The target, a coil-containing protein from Bertelyvirus, poses a problem of mixed chemistry. Its largely helical site sets greasy side chains among charged and polar ones, so a binder must cover the former without stranding the latter away from water.

Target sequence: MELHELREEVESGRRMLSSEAVDHLREIGEPYVKLQKELAQVGGPYLSTGYEFPMDVQGYEESHHKGEATVYVWGSWTRRGCTDKESCHLPSAYVYGTLSEQANILSGIRQQIANLQGAKAAAAEKAQHAEYLRLKQIYEPGNG

Starting nanobody sequence: EVQLVESGGGLVQAGGSLRLSCVASGITISNAFLAWYRQPPGNERDWVATIHGSRTLYADSVKGRFTVSRDNAKNTLYLQMNSLEPEDTATYYCWDIVNNIWGQGTLVTVSS

Predicted complex (target, then binder):
Amino acid sequence: MELHELREEVESGRRMLSSEAVDHLREIGEPYVKLQKELAQVGGPYLSTGYEFPMDVQGYEESHHKGEATVYVWGSWTRRGCTDKESCHLPSAYVYGTLSEQANILSGIRQQIANLQGAKAAAAEKAQHAEYLRLKQIYEPGNG
Amino acid sequence: EVQLVESGGGLVQAGGSLRLSCVASGITISNAFLAWYRQPPGNERDWVATIHGSRTLYADSVKGRFTVSRDNAKNTLYLQMNSLEPEDTATYYCWDIVNNIWGQGTLVTVSS
């Protein structure tokens, strides 16, 4: 299904939202989206949608994103008097997971963040050490 | 900076009760994924309970005796421990799963 067909179907077939489902999707979706934003900031995969969970949820549906099953959530976000469209894809394994499965997925993202942060630190130290050795070779007493 | 500080541990007789507190700063506890763990003397940390939103999950060894709750206004997570047994003797930790932050722990000793 093309994106514009999906939008038209949702708009024309407007669904009655369950307040319980919206609250649940917010409770689990906000921490997920926050961690994905942090992952992107340290060089991880870019999200193809916004980095915010919608403030005013207008819909949700089963979908697919980057070859994985997802729950697609969309709505609006208002900041500094401006209202924008916001959306996110939450992996179906996360949304329909147990509390343990959800916690494990979030811990995995946190580990990815730590690994990327560690790789950046190691690269920086390696570059700093290489510069030290270069300077030592030029200026160290006893070289001649 | 995210910090978690446990308190409320102490010496209690078997069959007694204690309430542990975990005060959080740098996060809003109401939507956090939080857990209680315990480390018995000379052993590894064991999972006790997990909470997120309105959902809780307990280890079989504590189910029915321990209750997790929180006070959002005080940004504090609680562990109510009832019908304590000597096997519950451990240092108890709270853990923020998302931020991977542990508290320093609070010691609970249950005497027979």

Numbering runs sequentially along each chain, not by an antibody scheme. Every structure and effect on binding here is a computer prediction, not a measurement. Each trial alters the incumbent, the best design so far.

### Trial 1: Phe33 and Ile51

Binder Phe33 in CDR1 packs against target Pro31, Leu99, Gln102 and Leu106; Ile51 in CDR2 grazes Leu99. Would Phe33 to Leu with Ile51 to Pro disrupt binding?

Prediction: Yes, severely, leaving no reliable pose. Leucine may cover the hydrophobic patch poorly, or proline may distort the backbone.

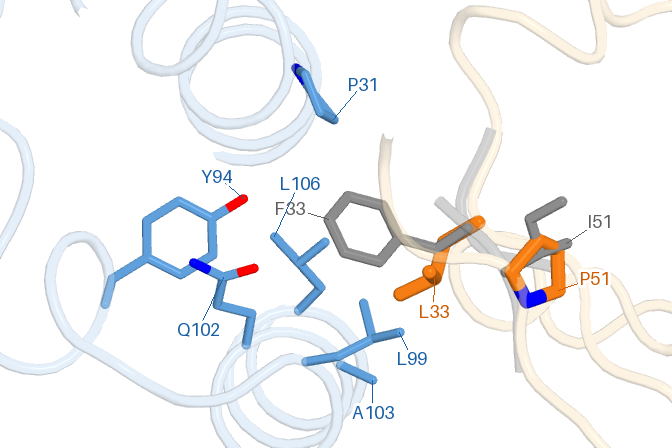
Phe33 to Leu and Ile51 to Pro, overlaid on the earlier pose near target Pro31 and Leu99, with old side chains gray, new ones orange and target residues blue. Only one of the repeated predictions is pictured each time, with dashes for its possible hydrogen bonds; the text follows the consensus of the predictions, so the two can differ.

### Trial 2: Asn31 and Ser54

Binder Asn31 packs against target Glu27 and hydrogen-bonds to its backbone; Ser54 brushes it. Would Asn31 to His with Ser54 to Asn tighten or loosen the grip?

Prediction: Tighten it, and both substitutions carry forward. His31 hydrogen-bonds to the Glu27 side chain, plausibly a better partner, although binder His52 loses its backbone bond there. Asn54 makes no lasting contact.

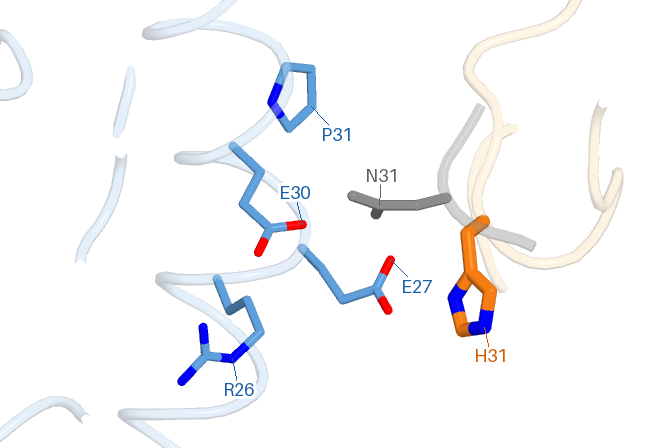
Asn31 to His beside target Glu27.

### Trial 3: His52 and Arg55

In CDR2, His52 rests on target Glu27, while Arg55 lies against Leu99 and hydrogen-bonds to Gln102. How does a variant with His52 to Arg and Arg55 to Lys compare with the incumbent?

Prediction: It binds far more weakly. Arg52 forms a salt bridge with Glu27 and bonds to Gln102, while Lys55 keeps only the Leu99 contact. The new bonds apparently cannot replace the original arrangement.

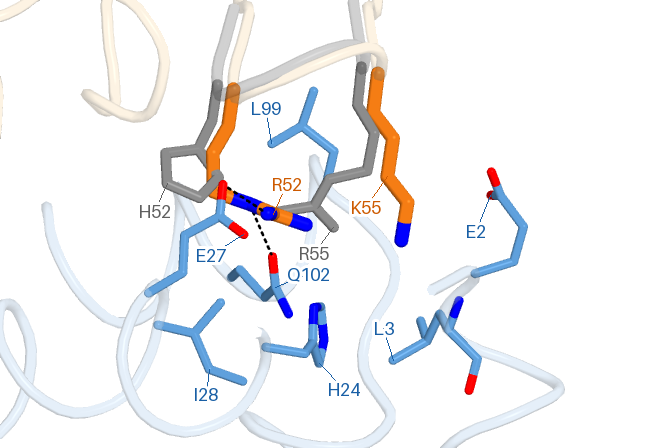
His52 to Arg and Arg55 to Lys near target Glu27, Leu99 and Gln102.

### Trial 4: Ile97 and Val98

In CDR3, Ile97 touches target Leu106 and Ser107, and Val98 touches Pro31, Lys34 and Leu35. Both backbones hydrogen-bond to Arg110. Would Ile97 to Gly with Val98 to Phe disrupt binding?

Prediction: Yes, badly; no dependable pose emerges. Glycine gives up packing and adds flexibility, while phenylalanine may crowd its neighbors.

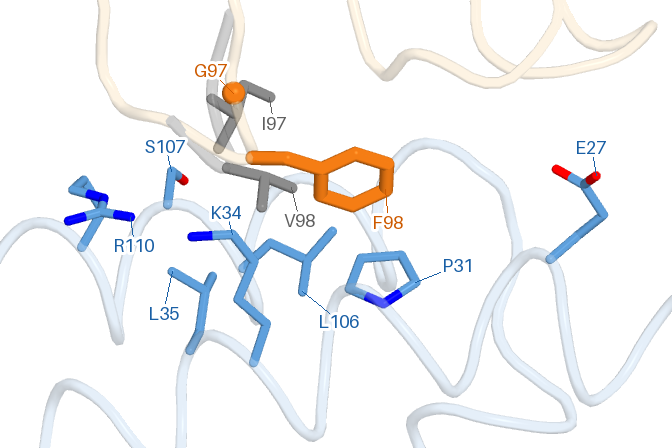
Ile97 to Gly and Val98 to Phe, overlaid on the earlier pose near target Leu35, Leu106 and Arg110.

### Trial 5: Arg55 and Asn100

Binder Arg55 contacts target Leu99 and Gln102, and Asn100 in CDR3 leans on Arg110. Would Arg55 to Leu with Asn100 to Asp tighten or loosen the grip?

Prediction: Loosen it greatly, with no settled pose. Leucine cannot hydrogen-bond to Gln102, which may be the cost.

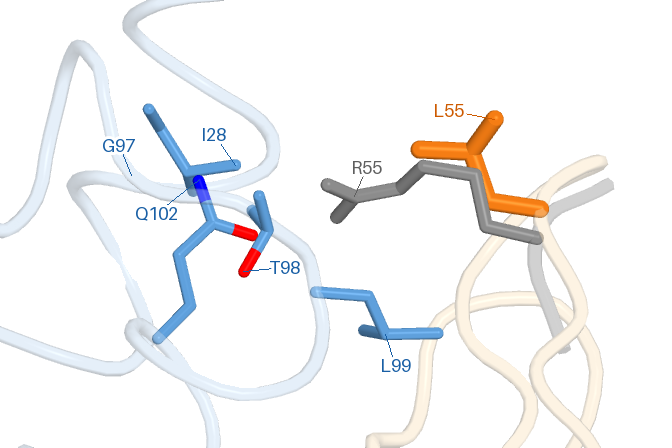
Arg55 to Leu near target Leu99 and Gln102.

### Trial 6: Arg55 and Thr56

Beside binder Arg55 and its bond to target Gln102, Thr56 only skims Leu99. How does Arg55 to Tyr with Thr56 to Trp compare with the incumbent?

Prediction: It binds far more weakly, and its placement is uncertain. Stiff rings may be unable to mimic arginine's flexible reach.

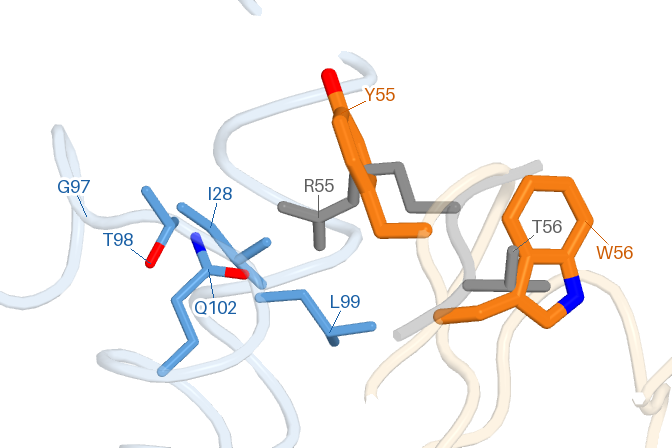
Arg55 to Tyr and Thr56 to Trp near target Leu99 and Gln102.

### Trial 7: Thr50 and Trp95

Binder Thr50 in CDR2 packs against target Leu99; Trp95 in CDR3 grazes Ser107. Would Thr50 to Lys with Trp95 to Asp disrupt binding?

Prediction: Yes, severely, and no credible pose remains. Partly burying new charges could be costly, as could losing tryptophan's support of the loop.

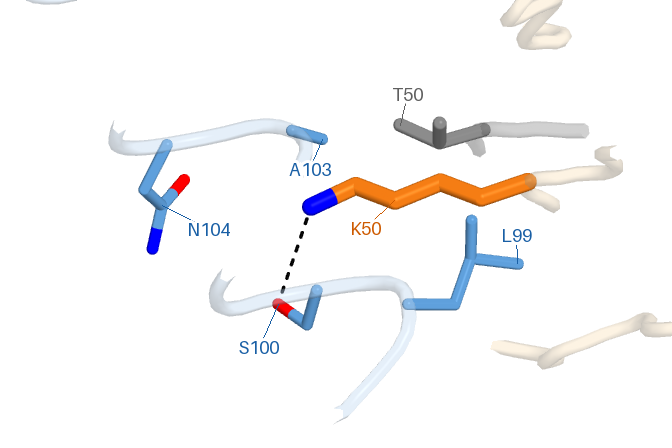
Thr50 to Lys near target Leu99 and Ala103.

### Trial 8: Leu57 and Asn100

Binder Leu57 in CDR2 touches target Ser100, and binder Asn100 touches Arg110. Would Leu57 to Tyr with Asn100 to Asp tighten or loosen the grip?

Prediction: Neither, likely, so the incumbent stays. Both replacements keep the old contacts, and Asp100 forms no salt bridge. Its tolerance here points to Leu55 as the trouble in trial 5.

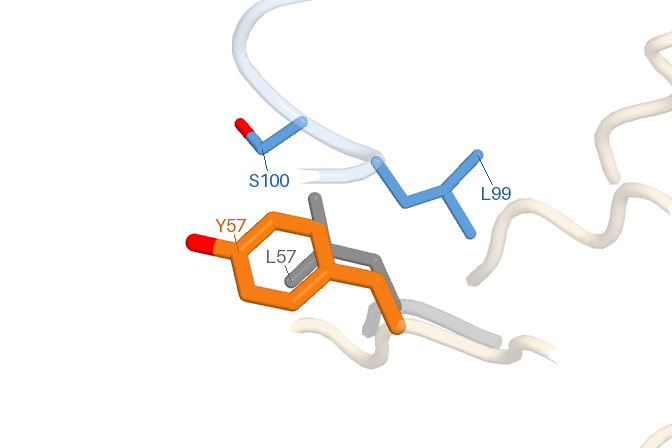
Leu57 to Tyr near target Leu99 and Ser100.

### Trial 9: Thr50 and His52

Binder Thr50 meets target Leu99, and His52 meets Glu27. How does Thr50 to Ile with His52 to Tyr compare with the incumbent?

Prediction: It binds far more weakly, without a trustworthy pose. Tyrosine may be too bulky beside Glu27, though isoleucine could share the blame.

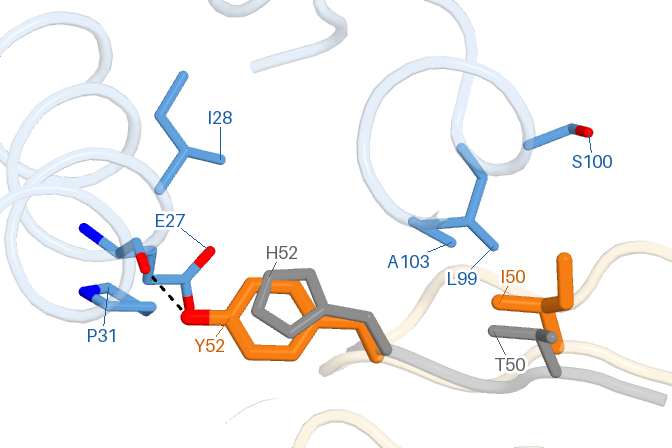
Thr50 to Ile and His52 to Tyr near target Glu27 and Leu99.

### Trial 10: Thr50 and Asn100

Binder Thr50 and Asn100 rest on target Leu99 and Arg110, respectively. Would Thr50 to Val with Asn100 to Phe disrupt binding?

Prediction: Yes, greatly. Both contacts persist, but binder His31 stops packing on Glu27, Val98 leaves Pro31, and Ile97 loses its bond to Arg110. The more hydrophobic pair seems to shift the wider fit.

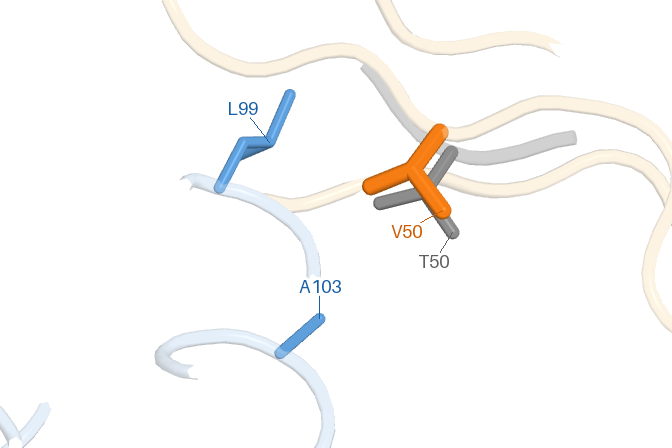
Thr50 to Val near target Leu99 and Ala103.

### Trial 11: Gly53 and Leu57

In CDR2, Gly53 has no stable target contact, and Leu57 lies against target Ser100. Would Gly53 to Arg with Leu57 to Asp tighten or loosen the grip?

Prediction: Tighten it, making this the incumbent. Arg53 forms a salt bridge with target Asp23 and packs against Glu27, while Asp57 hydrogen-bonds to Ser100. Either polar match could outweigh Ile97's lost bond to Arg110.

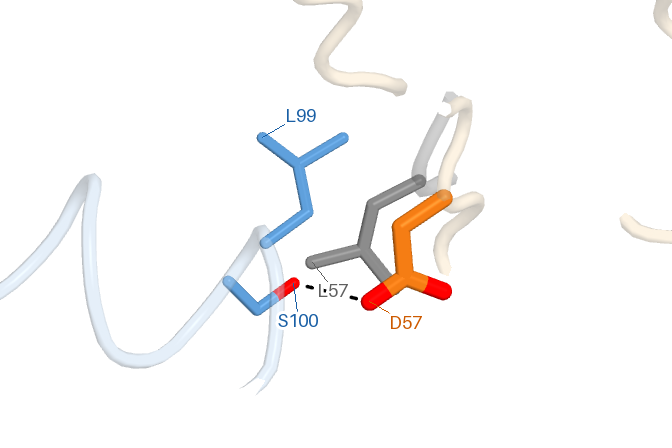
Leu57 to Asp near target Leu99 and Ser100.

### Trial 12: Arg55 and Val98

Binder Arg55 engages target Leu99 and Gln102; Val98 sits against Pro31 and Leu35 and bonds to Arg110 through its backbone. How does Arg55 to Gly with Val98 to Glu compare with the incumbent?

Prediction: It binds far more weakly, with no convincing pose. Glycine removes the side-chain contacts, and glutamate probably suits the greasy patch poorly.

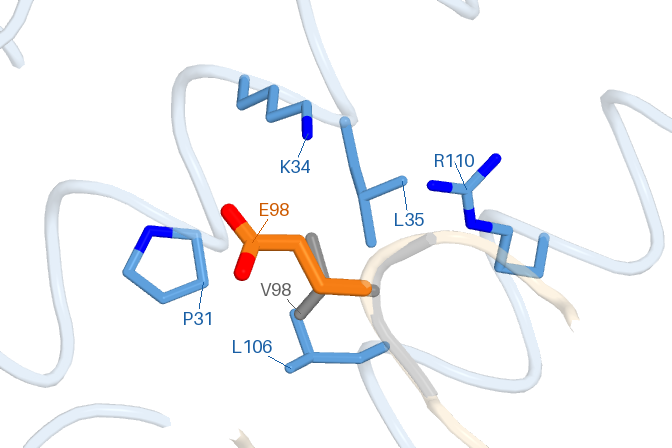
Val98 to Glu near target Pro31, Leu35 and Arg110.

### Trial 13: Phe33 and Thr50

Binder Phe33 covers target Pro31, Leu99 and Leu106, and Thr50 also touches Leu99. Would Phe33 to Tyr with Thr50 to Ala disrupt binding?

Prediction: Yes, sharply. The packing survives and Tyr33 adds hydrogen bonds to target Tyr94 and Gln102, but Arg53 loses its salt bridge with Asp23. Accommodating the hydroxyl may shift the binder; alanine's share is unresolved.

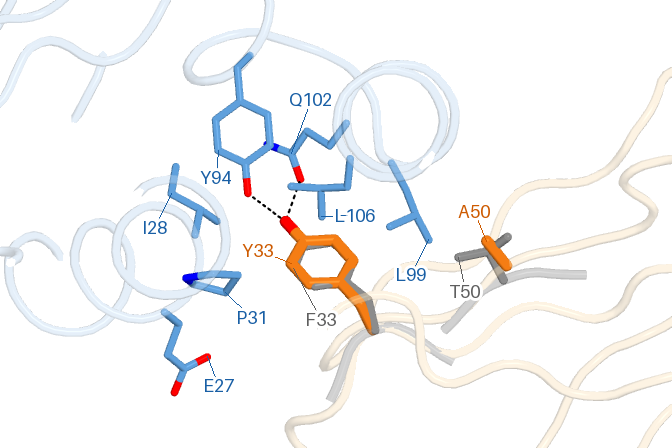
Phe33 to Tyr and Thr50 to Ala near target Tyr94, Leu99 and Gln102.

### Trial 14: Phe33 and Asn100

Binder Phe33 fills the patch around target Pro31, Leu99 and Leu106, while Asn100 adjoins Arg110. Would Phe33 to Ala with Asn100 to Lys tighten or loosen the grip?

Prediction: Loosen it drastically, leaving no reliable pose. Alanine presumably leaves a cavity, and lysine may repel Arg110.

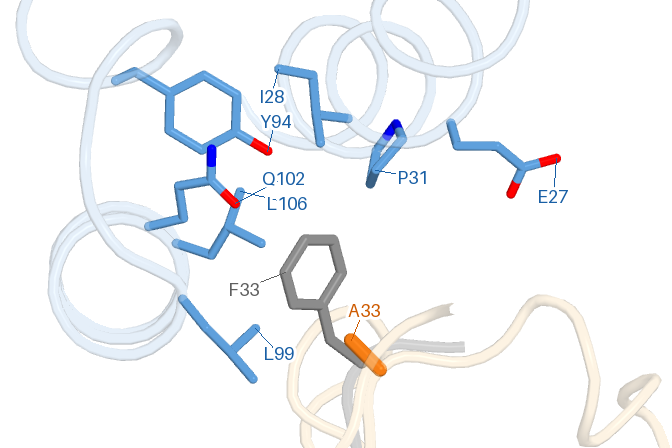
Phe33 to Ala, overlaid on the earlier pose near target Pro31, Leu99 and Leu106.

### Trial 15: Ala32 and Thr50

Binder Ala32 in CDR1 has no steady target contact, and Thr50 touches target Leu99. How does Ala32 to Thr with Thr50 to Tyr compare with the incumbent?

Prediction: It binds more tightly, and both are kept. Tyr50 spreads across target Leu99, Ser100 and Ala103 and hydrogen-bonds to Asn104, while Phe33 gains Gln102 and Ala103. A broad ring with a polar tip plausibly suits this surface, though Thr32 could help indirectly.

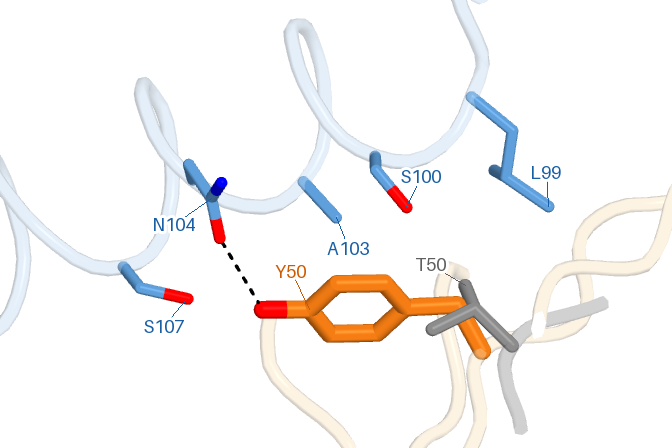
Thr50 to Tyr near target Leu99, Ala103 and Asn104.

### Trial 16: Tyr50 and Asp57

Binder Tyr50 spans target Leu99, Ser100, Ala103 and Asn104, and Asp57 bonds to Ser100. Would Tyr50 to Arg with Asp57 to Asn disrupt binding?

Prediction: Yes, heavily. Arg50 hydrogen-bonds to Ser100 and Asn104, but Asn57 trades its Ser100 bond for contact with Leu99, and Phe33 leaves Ala103. A charged chain may cover this surface less well than a ring.

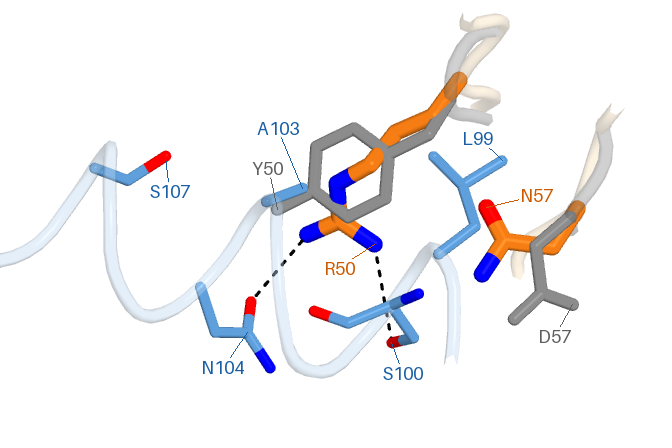
Tyr50 to Arg and Asp57 to Asn near target Ser100 and Asn104.

### Trial 17: His31 and Asn100

Binder His31 packs against and hydrogen-bonds to target Glu27, while Asn100 touches Arg110. Would His31 to Phe with Asn100 to Thr tighten or loosen the grip?

Prediction: Loosen it. Neither replacement holds a target contact, and Arg53 loses its bridge to Asp23. Phenylalanine lacks a hydrogen-bond donor, which may matter beside Glu27.

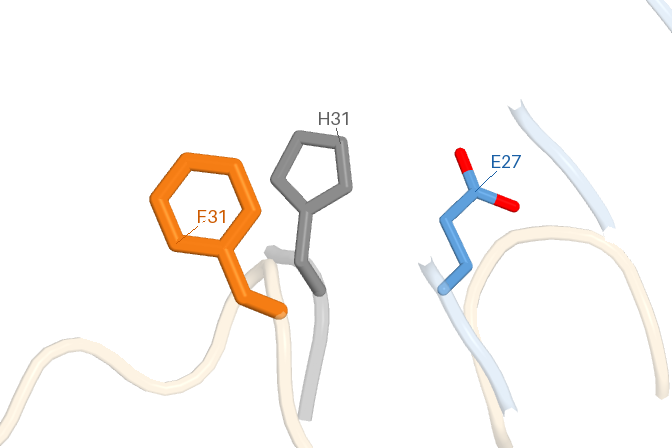
His31 to Phe beside target Glu27.

### What the target wants

The best design comes from trial 15 and carries His31, Thr32, Tyr50, Arg53, Asn54 and Asp57. It has a confidently modelled interface and is predicted to bind far better than the start.

Final sequence: EVQLVESGGGLVQAGGSLRLSCVASGITISHTFLAWYRQPPGNERDWVAYIHRNRTDYADSVKGRFTVSRDNAKNTLYLQMNSLEPEDTATYYCWDIVNNIWGQGTLVTVSS

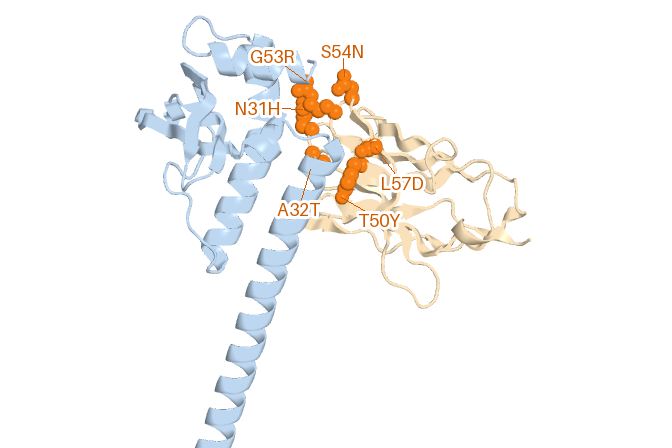
The final complex, with target pale blue, binder pale orange and side chains changed from the start as orange spheres.

Because substitutions come in pairs, individual roles remain inferences. The predictions favor an aromatic center: binder Phe33 over target Pro31, Leu99 and Leu106, and Tyr50 reaching across Ala103 to Asn104. Around it they favor matched polar groups: His31, His52 and Arg53 at the acidic Asp23 and Glu27 edge, Arg55 for Gln102, and Asp57 for Ser100. In CDR3, they favor aliphatic Ile97 and Val98, with backbones bonding to target Arg110 and Trp95 and Asn100 packed alongside.

They argue against replacing Phe33 or Arg55, even conservatively, against positive charge at binder position 50, and against bulk or charge at 98. Extra hydrogen bonds alone are not enough, as several variants gain them and are still predicted to bind far more weakly.